Fitting a minibinder to a Pedobacter DUF2059 protein

The site on this DUF2059 domain-containing protein from Pedobacter poses a problem of mixed chemistry. Its helices display flexible methionines and other nonpolar side chains among charged lysines, and a binder must accommodate both.

The target sequence is MKKSLILLAFTCLSVVTTFAQQKDVEYKKAIQKMILVSGSDKTYKVAISQMIDMMGKQNSNVPKEFLDKMNTKFTQSSIADLIDKLVPIYKKHLTLSEINQMIAFYQSPVGKKFAEKTPLITQESMMVGQQWGMKIAKEMSEELKKKYN

The starting 93-residue minibinder is MSKKRKEIVKFLEKEIEKLEKIRDKLQKELNKLFLKIVKAFKKQQESSDEDEKEELGEEVIALFDKFIPTFFKKQRVENAIMFLEEMKKHLKS

A model of the two together, with the target as the first chain:
């Protein structure tokens, strides 16, 4: 009787552990899909490519072909590492069902277009932010000039 | 230009100088990390030992994990310099 209860408890613990591992794999696959259909992987690749290009200008003795190979290899392998780091963050805030709803959005015609345009929208938004910051700096200086002419 | 405006300009120049030193230090760190990445990747490509290739791949990823945040920190410092330089420019005009 007692040995049977201990074995049943151990068996139940093993089943719970396996089920939790399967749900984690399913959630990670959903995040991978979302990253792909949202164009976030393309935005990441562009950002990494820009960083490597800028550093290549600082280190001109490294051949361009080598930098291109490094860029390709790194972006392919580092997306998996990035996803592993993003999974626990998303899991705190969004359920699997909600992630699947986001995937469905990105697979719609407007969602596909948004995903395709994301790198350009991101770049243009950063430029607007910089221009806005320059405007604020000018306005602050004009206020100081009025006060302390 | 008033005395107060001149004092503010001197304050901005001092803060810009501090930020420029930080920017230069971050650039040196980025150059060092970049060359370590290049070296590790080159060694990985030349290796025929699968365990060594895996270790070097993990090293490359770990180095990029330091490189990327450092790169964005430098970008933020550069943006701060641009903001203060813009203020200084207009305050002096």
């Amino acid at each position: 009787m007692k040995k049977s209860l201990i074995l049943l408890a151990f068996t139940c613990l093993s089943v719970v552990t396996t089920f939790a591992q399967q749900k984690d794999v399913e959630y990670k696959k959903a995040i991978q899909k979302m990253i792909l259909v949202s164009g976030s992987d393309k935005t990441y690749k562009v950002a990494i490519s820009q960083m490597i290009d800028m550093m290549g200008k600082q280190n001109s003795n490294v051949p361009k072909e080598f930098l291109d190979k490094m860029n390709t290899k790194f972006t392919q392998s580092s997306i998996a590492d990035l996803i592993d780091k993003l999974v626990p963050i998303y899991k705190k805030h969004l359920t699997l069902s909600e992630i699947n709803q986001m995937i469905a959005f990105y697979q719609s015609p407007v969602g596909k277009k948004f995903a395709e345009k994301t790198p350009l929208i991101t770049q243009e938004s950063m430029m607007v932010g910089q221009q806005w910051g320059m405007k604020i700096a000018k306005e602050m200086s004009e206020e100081l000039k009025k006060k302390y002419n | 230009m008033s005395k107060k405006r001149k004092e503010i300009v001197k304050f901005l120049e001092k803060e810009i100088e501090k930020l420029e030193k930080i920017r230069d230090k971050l650039q040196k760190e980025l150059n060092k990390l970049f060359l370590k990445i290049v070296k590790a990747f080159k060694k990985q490509q030349e290796s025929s030992d699968e365990d060594e290739k895996e270790e070097l791949g993990e090293e490359v990823i770990a180095l990029f994990d330091k490189f990327i945040p450092t790169f964005f920190k430098k970008q933020r410092v550069e943006n701060a310099i641009m903001f203060l330089e813009e203020m200084k420019k207009h305050l002096k005009s």

All structures and outcomes here are computed rather than measured, with each effect inferred by comparing predicted interfaces. Each mutant is judged against the parent, the best design so far. Residues belong to the binder unless assigned to the target.

The first mutant is Q44F/F83G. Q44 has no steady partner, while F83 lies against target G133, I136, A137 and M140. The pair is predicted to be very detrimental to binding, and no reliable complex emerges. Losing the ring probably empties a nonpolar patch, though neither swap is tested alone.

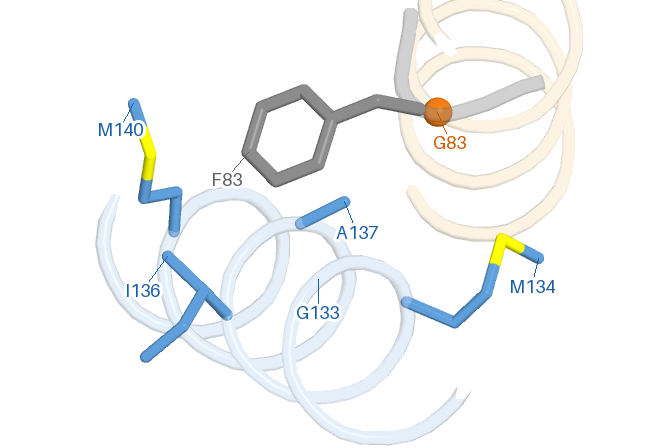
F83G beside target G133, I136, A137 and M140, with the old side chain gray, the new residue orange and the target blue. These views use one predicted model apiece and draw its polar contacts as dashes; a bond that most other predictions lack is treated as absent in the text.

Q27F/Q45E changes Q27, which grazes target M55 and Q58, and Q45, which hydrogen-bonds to target K69. The modelled interaction is strengthened, and this mutant becomes the parent. F27 settles against target M55 and Q58, while E45 forms salt bridges with target K69 and K73. Added burial and complementary charge may both contribute.

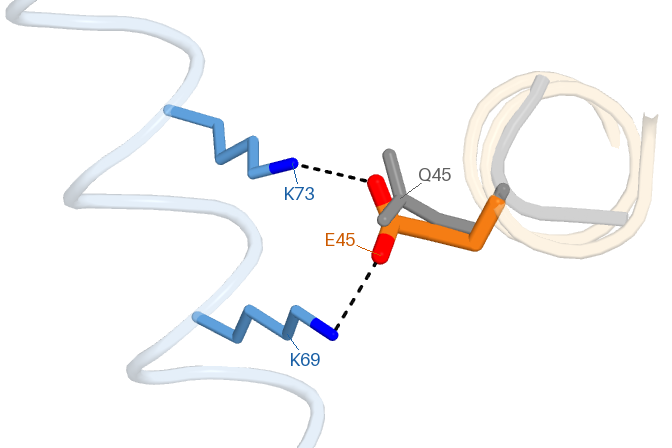
Q45E beside target K69 and K73.

In R5L/L91W, the original arginine touches target K145, Y148 and N149, and the leucine touches target S141 and L144. The prediction is that binding suffers. L5 removes a like-charge pairing and W91 reaches target K145, but H90 and S93 lose their hydrogen bonds to that lysine. The bulky indole may displace the binder's tail.

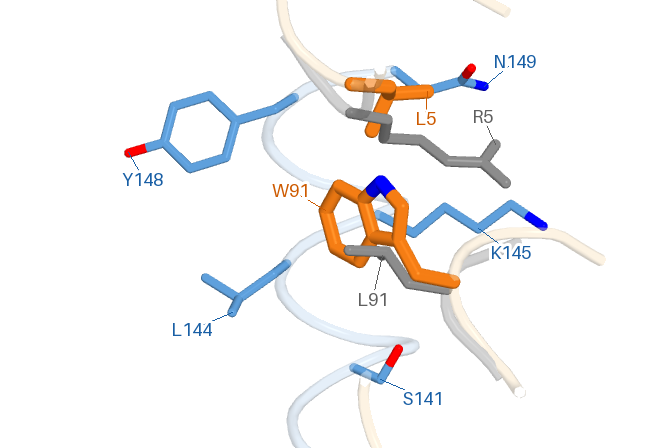
R5L/L91W beside target S141, L144, K145, Y148 and N149.

F67V/E86T alters F67, on target M51 and M55, and E86, on target M134 and A137. The predicted outcome is a loss of affinity. T86 keeps both partners, whereas V67 loses target M51, suggesting that valine is too short to span the methionines.

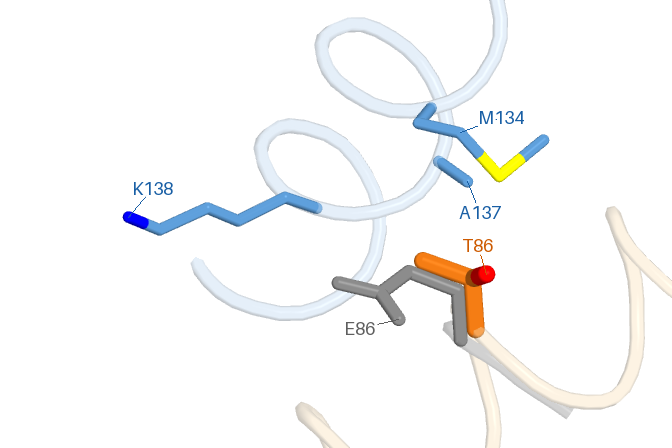
E86T beside target M134, A137 and K138.

F67S/F71V replaces two rings that together cover target M51, M54 and M55. It appears detrimental to modelled binding. S67 only brushes target M51, V71 loses target M54, and I68 and F72 also part from target M51. The smaller side chains probably leave this patch poorly covered.

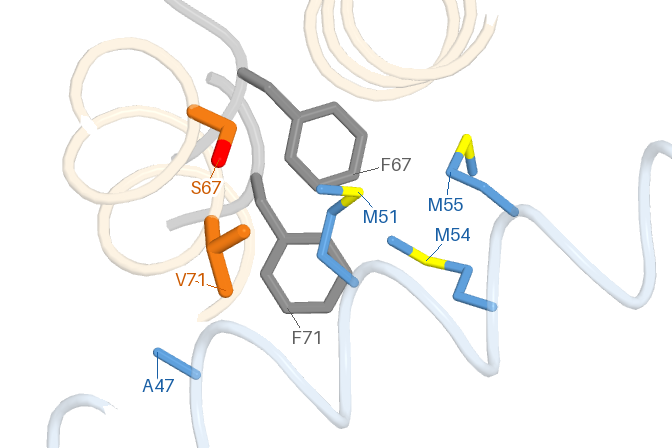
F67S/F71V beside target M51, M54 and M55.

I68K/F72S changes I68, which contacts target I48, M51 and F74, and F72, which shares that methionine. The predicted interaction is weakened. K68 keeps target M51 and hydrogen-bonds to target S78, while S72 has no steady partner. One polar bond seems poor compensation for the lost nonpolar contacts.

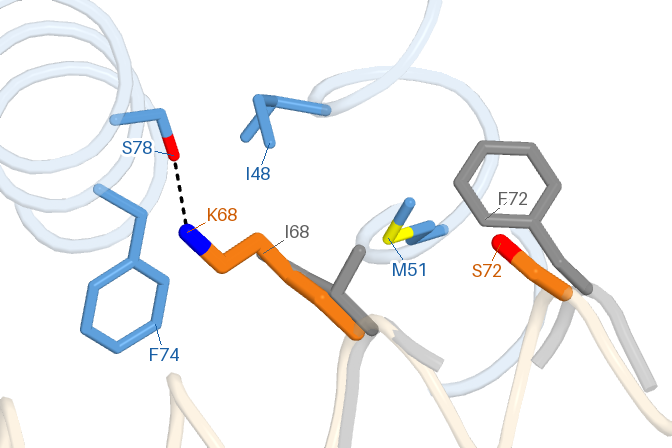
I68K/F72S beside target I48, M51, F74 and S78.

F67R/E86K replaces the ring on target M51 and M55 and the glutamate on target M134 and A137. Binding is predicted to be severely compromised, with no dependable arrangement of the chains. Placing positive charge against these nonpolar patches, on a target already rich in lysine, is a plausible cause.

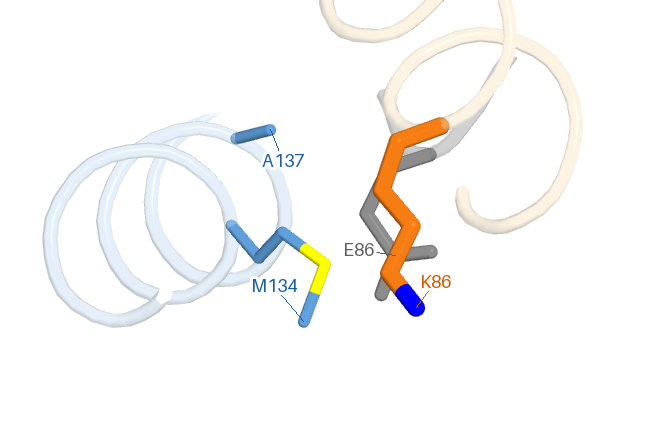
E86K beside target M134 and A137.

In L30A/F72Q, the original leucine rests on target M55 and the phenylalanine on target M51. The predicted outcome is a gain of affinity, making this the parent. A30 scarcely reaches target M55, Q72 retains target M51, and F71 now also meets target M55. Trimming may let that neighboring ring settle, but neither swap can take sole credit.

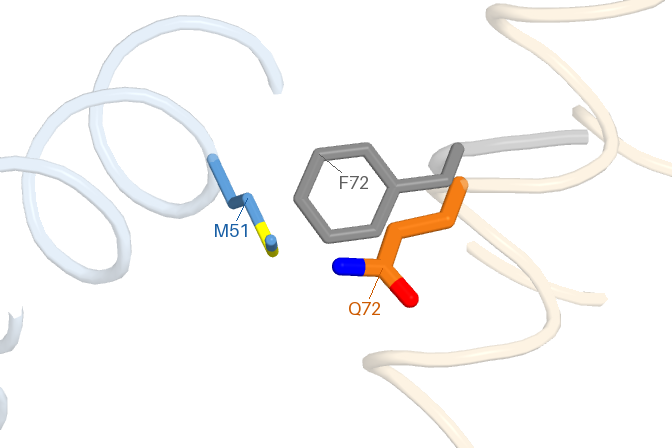
F72Q beside target M51.

R5K/M87A changes R5, against target K145, Y148 and N149, and M87, against target A137 and M140. The pair appears harmful to predicted binding. K5 touches only target K145, and A87 keeps only its backbone hydrogen bond to target S141. F83 and L91 shed contacts too, suggesting that this end of the interface loosens.

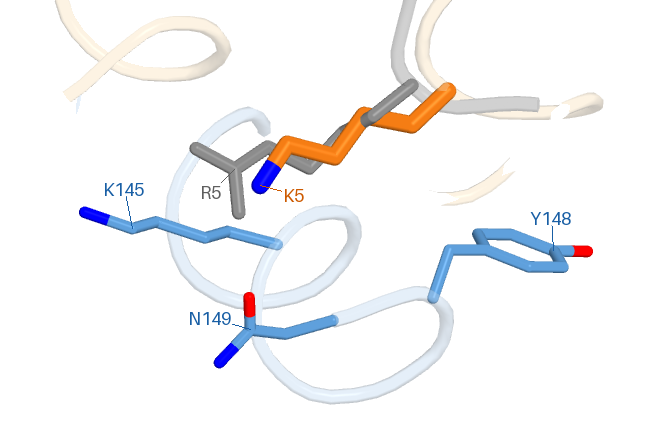
R5K beside target K145, Y148 and N149.

F34K/E45Q alters F34, nestled among target I52, M55, N59 and L67, and E45, paired with target K69. The computed interaction is greatly weakened, and the binder cannot be placed reliably. Since the starting design accommodates Q45, burying a lysine at position 34 is the likelier cause.

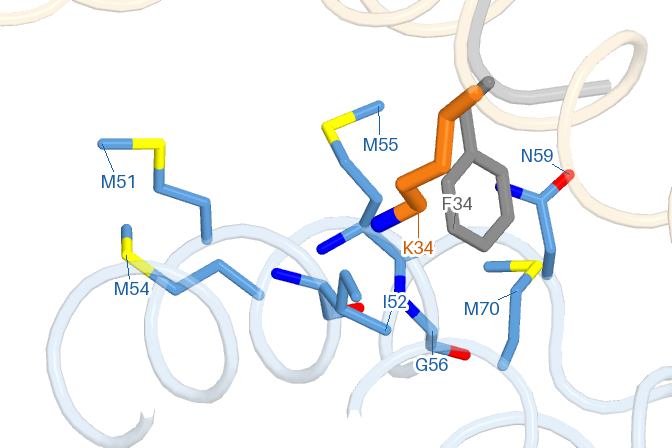
F34K, laid onto the parent's pose, beside target I52, M55, N59 and M70.

F27H/F34Q replaces the same F34 along with the ring on target M55 and Q58. Modelled binding is badly compromised, again without a trustworthy complex. Even uncharged polar groups seem unsuited to at least one of these positions.

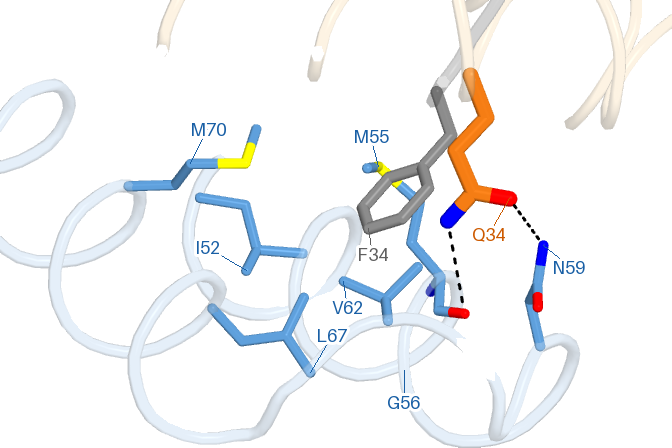
F34Q beside target I52, M55, N59 and L67.

I37W/F83I changes I37, on target M70, and F83, on target G133, I136, A137 and M140. A large loss of affinity is predicted. W37 adds target I52 and F74, but F64 loses the former and I61 and I68 the latter. I83 touches only target G133 and M134. Tryptophan may crowd its neighbors while isoleucine underfills the ring's site.

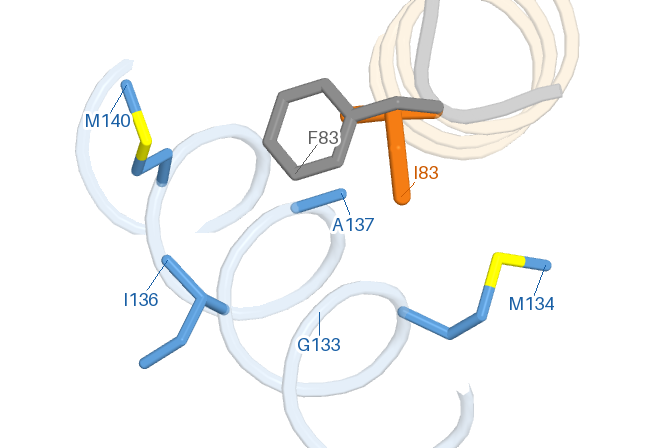
F83I beside target G133, M134, I136, A137 and M140.

F34Y/K42F alters the ring among target I52, M55, N59 and L67 and the lysine on target F66. It appears highly detrimental to computed binding. F42 keeps its partner, while Y34 loses target L67 and I37 loses target M70. The added hydroxyl may fit poorly, though these modest shifts hardly explain so large an effect.

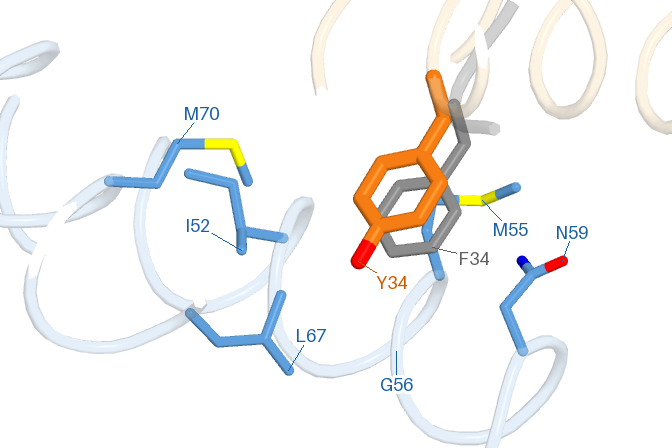
F34Y beside target I52, M55, N59 and L67.

F41Y/F83Y adds hydroxyls to F41, on target F66, K69, M70 and K73, and F83, on target G133, I136, A137 and M140. The modelled interaction is weakened. Y41 retains its partners, but Y83 touches only target G133 and M134, which points tentatively to position 83.

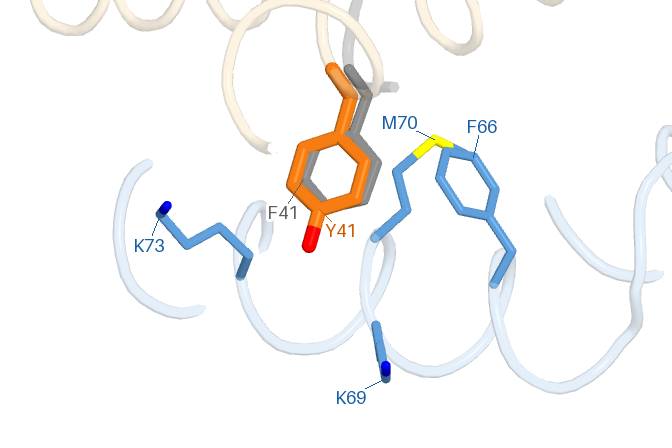
F41Y beside target F66, K69, M70 and K73.

I8T/F27M changes I8, on target L144 and Y148, and F27, on target M55 and Q58. The pair is predicted to be roughly neutral, and the parent stays. T8 only skims its partners, while M27 keeps both. Methionine may substitute adequately for the ring, and position 8 may matter little, unless the effects cancel.

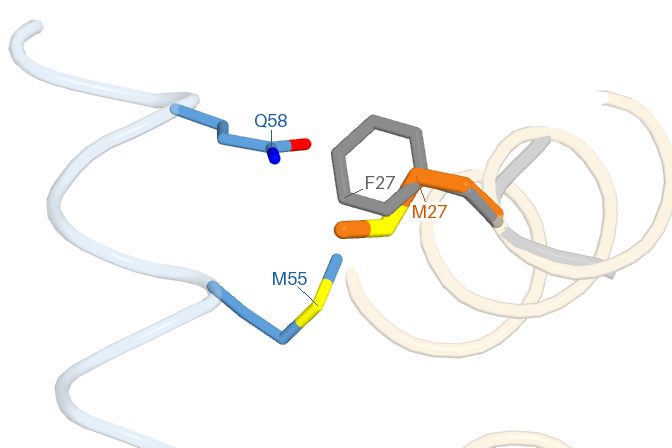
F27M beside target M55 and Q58.

E45P/L91I replaces the glutamate paired with target K69 and the leucine on target S141 and L144. The predicted outcome is a large loss of affinity. The salt bridge disappears, and I91 loses target L144. Proline, lacking a backbone amide hydrogen, probably also disturbs the first helix.

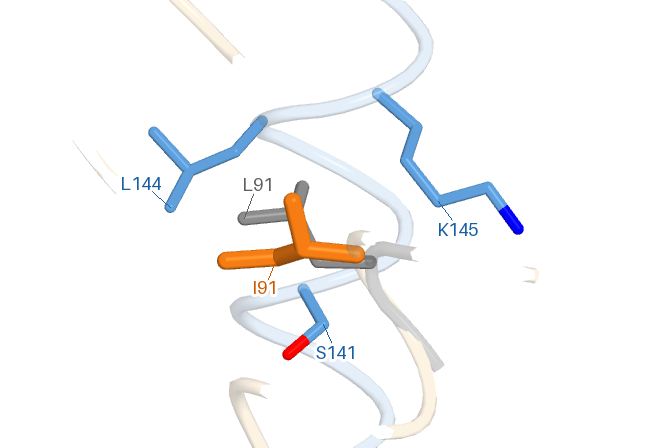
L91I beside target S141, L144 and K145.

I68L/Q72I alters I68, on target I48, M51 and F74, and Q72, on target M51. It appears unfavorable for modelled binding. L68 keeps only the methionine, and I72 makes no lasting contact. Shape seems to matter here as well as nonpolar character.

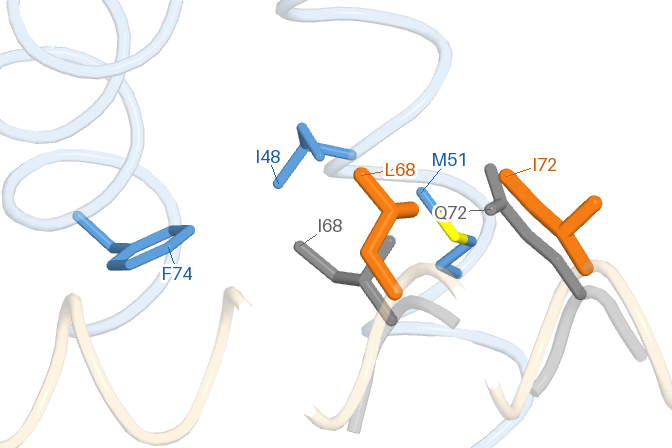
I68L/Q72I beside target I48, M51 and F74.

I68M/Q75M changes the same isoleucine and Q75, which grazes target M54. The predicted interaction is weakened. M75 now rests on target M54, and M68 touches target Y44, I48 and M51. However, positions 61 and 68 lose target F74, and F34 and F64 lose target I52. These central losses may outweigh the gains at the edge.

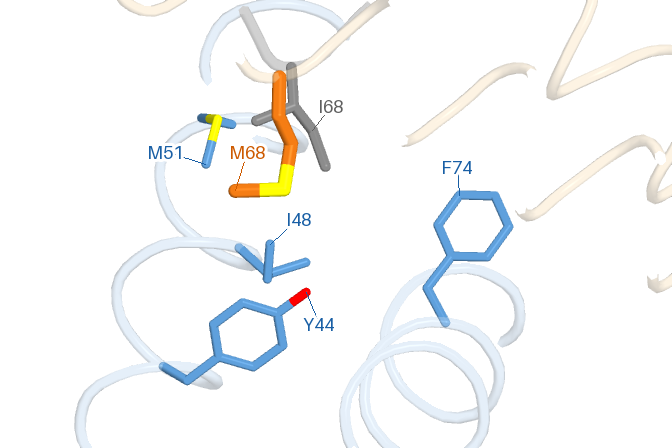
I68M beside target Y44, I48, M51 and F74.

The best design overall carries Q27F/L30A/Q45E/F72Q. Its interface is modelled with confidence, and its predicted binding is far better than that of the start.

Its sequence is MSKKRKEIVKFLEKEIEKLEKIRDKLFKEANKLFLKIVKAFKKQEESSDEDEKEELGEEVIALFDKFIPTFQKKQRVENAIMFLEEMKKHLKS

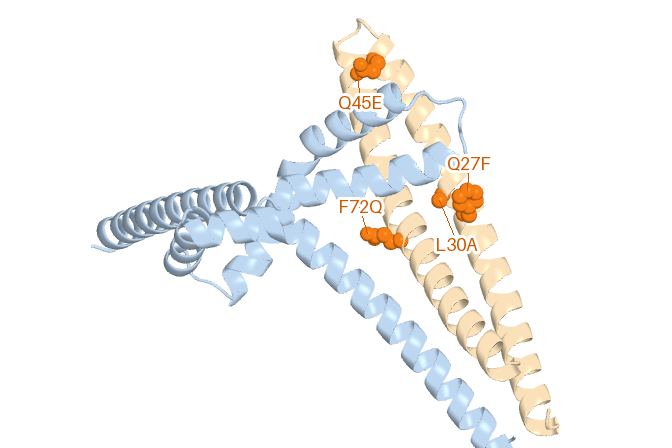
The final complex, with the target pale blue, the binder pale orange and side chains that differ from the start as orange spheres.

The predictions favor a closely fitted nonpolar face, although paired swaps make each assignment an inference. Phenylalanine is preferred at position 34, among target I52, M55 and L67, at positions 67 and 71, over the cluster of target M51, M54 and M55, and at position 83, along the target helix from G133 to M140. Isoleucines at 37 and 68 complete the central patch, while M87 and L91 continue the contact beyond F83.

At the edges, the predictions favor phenylalanine or methionine at 27, glutamate at 45 facing target K69, and a small A30 combined with a polar Q72. They disfavor shrinking the central rings, making them polar or charged, and putting proline in a contacting helix. They also disfavor extra bulk that wins new contacts at the expense of those its neighbors already make.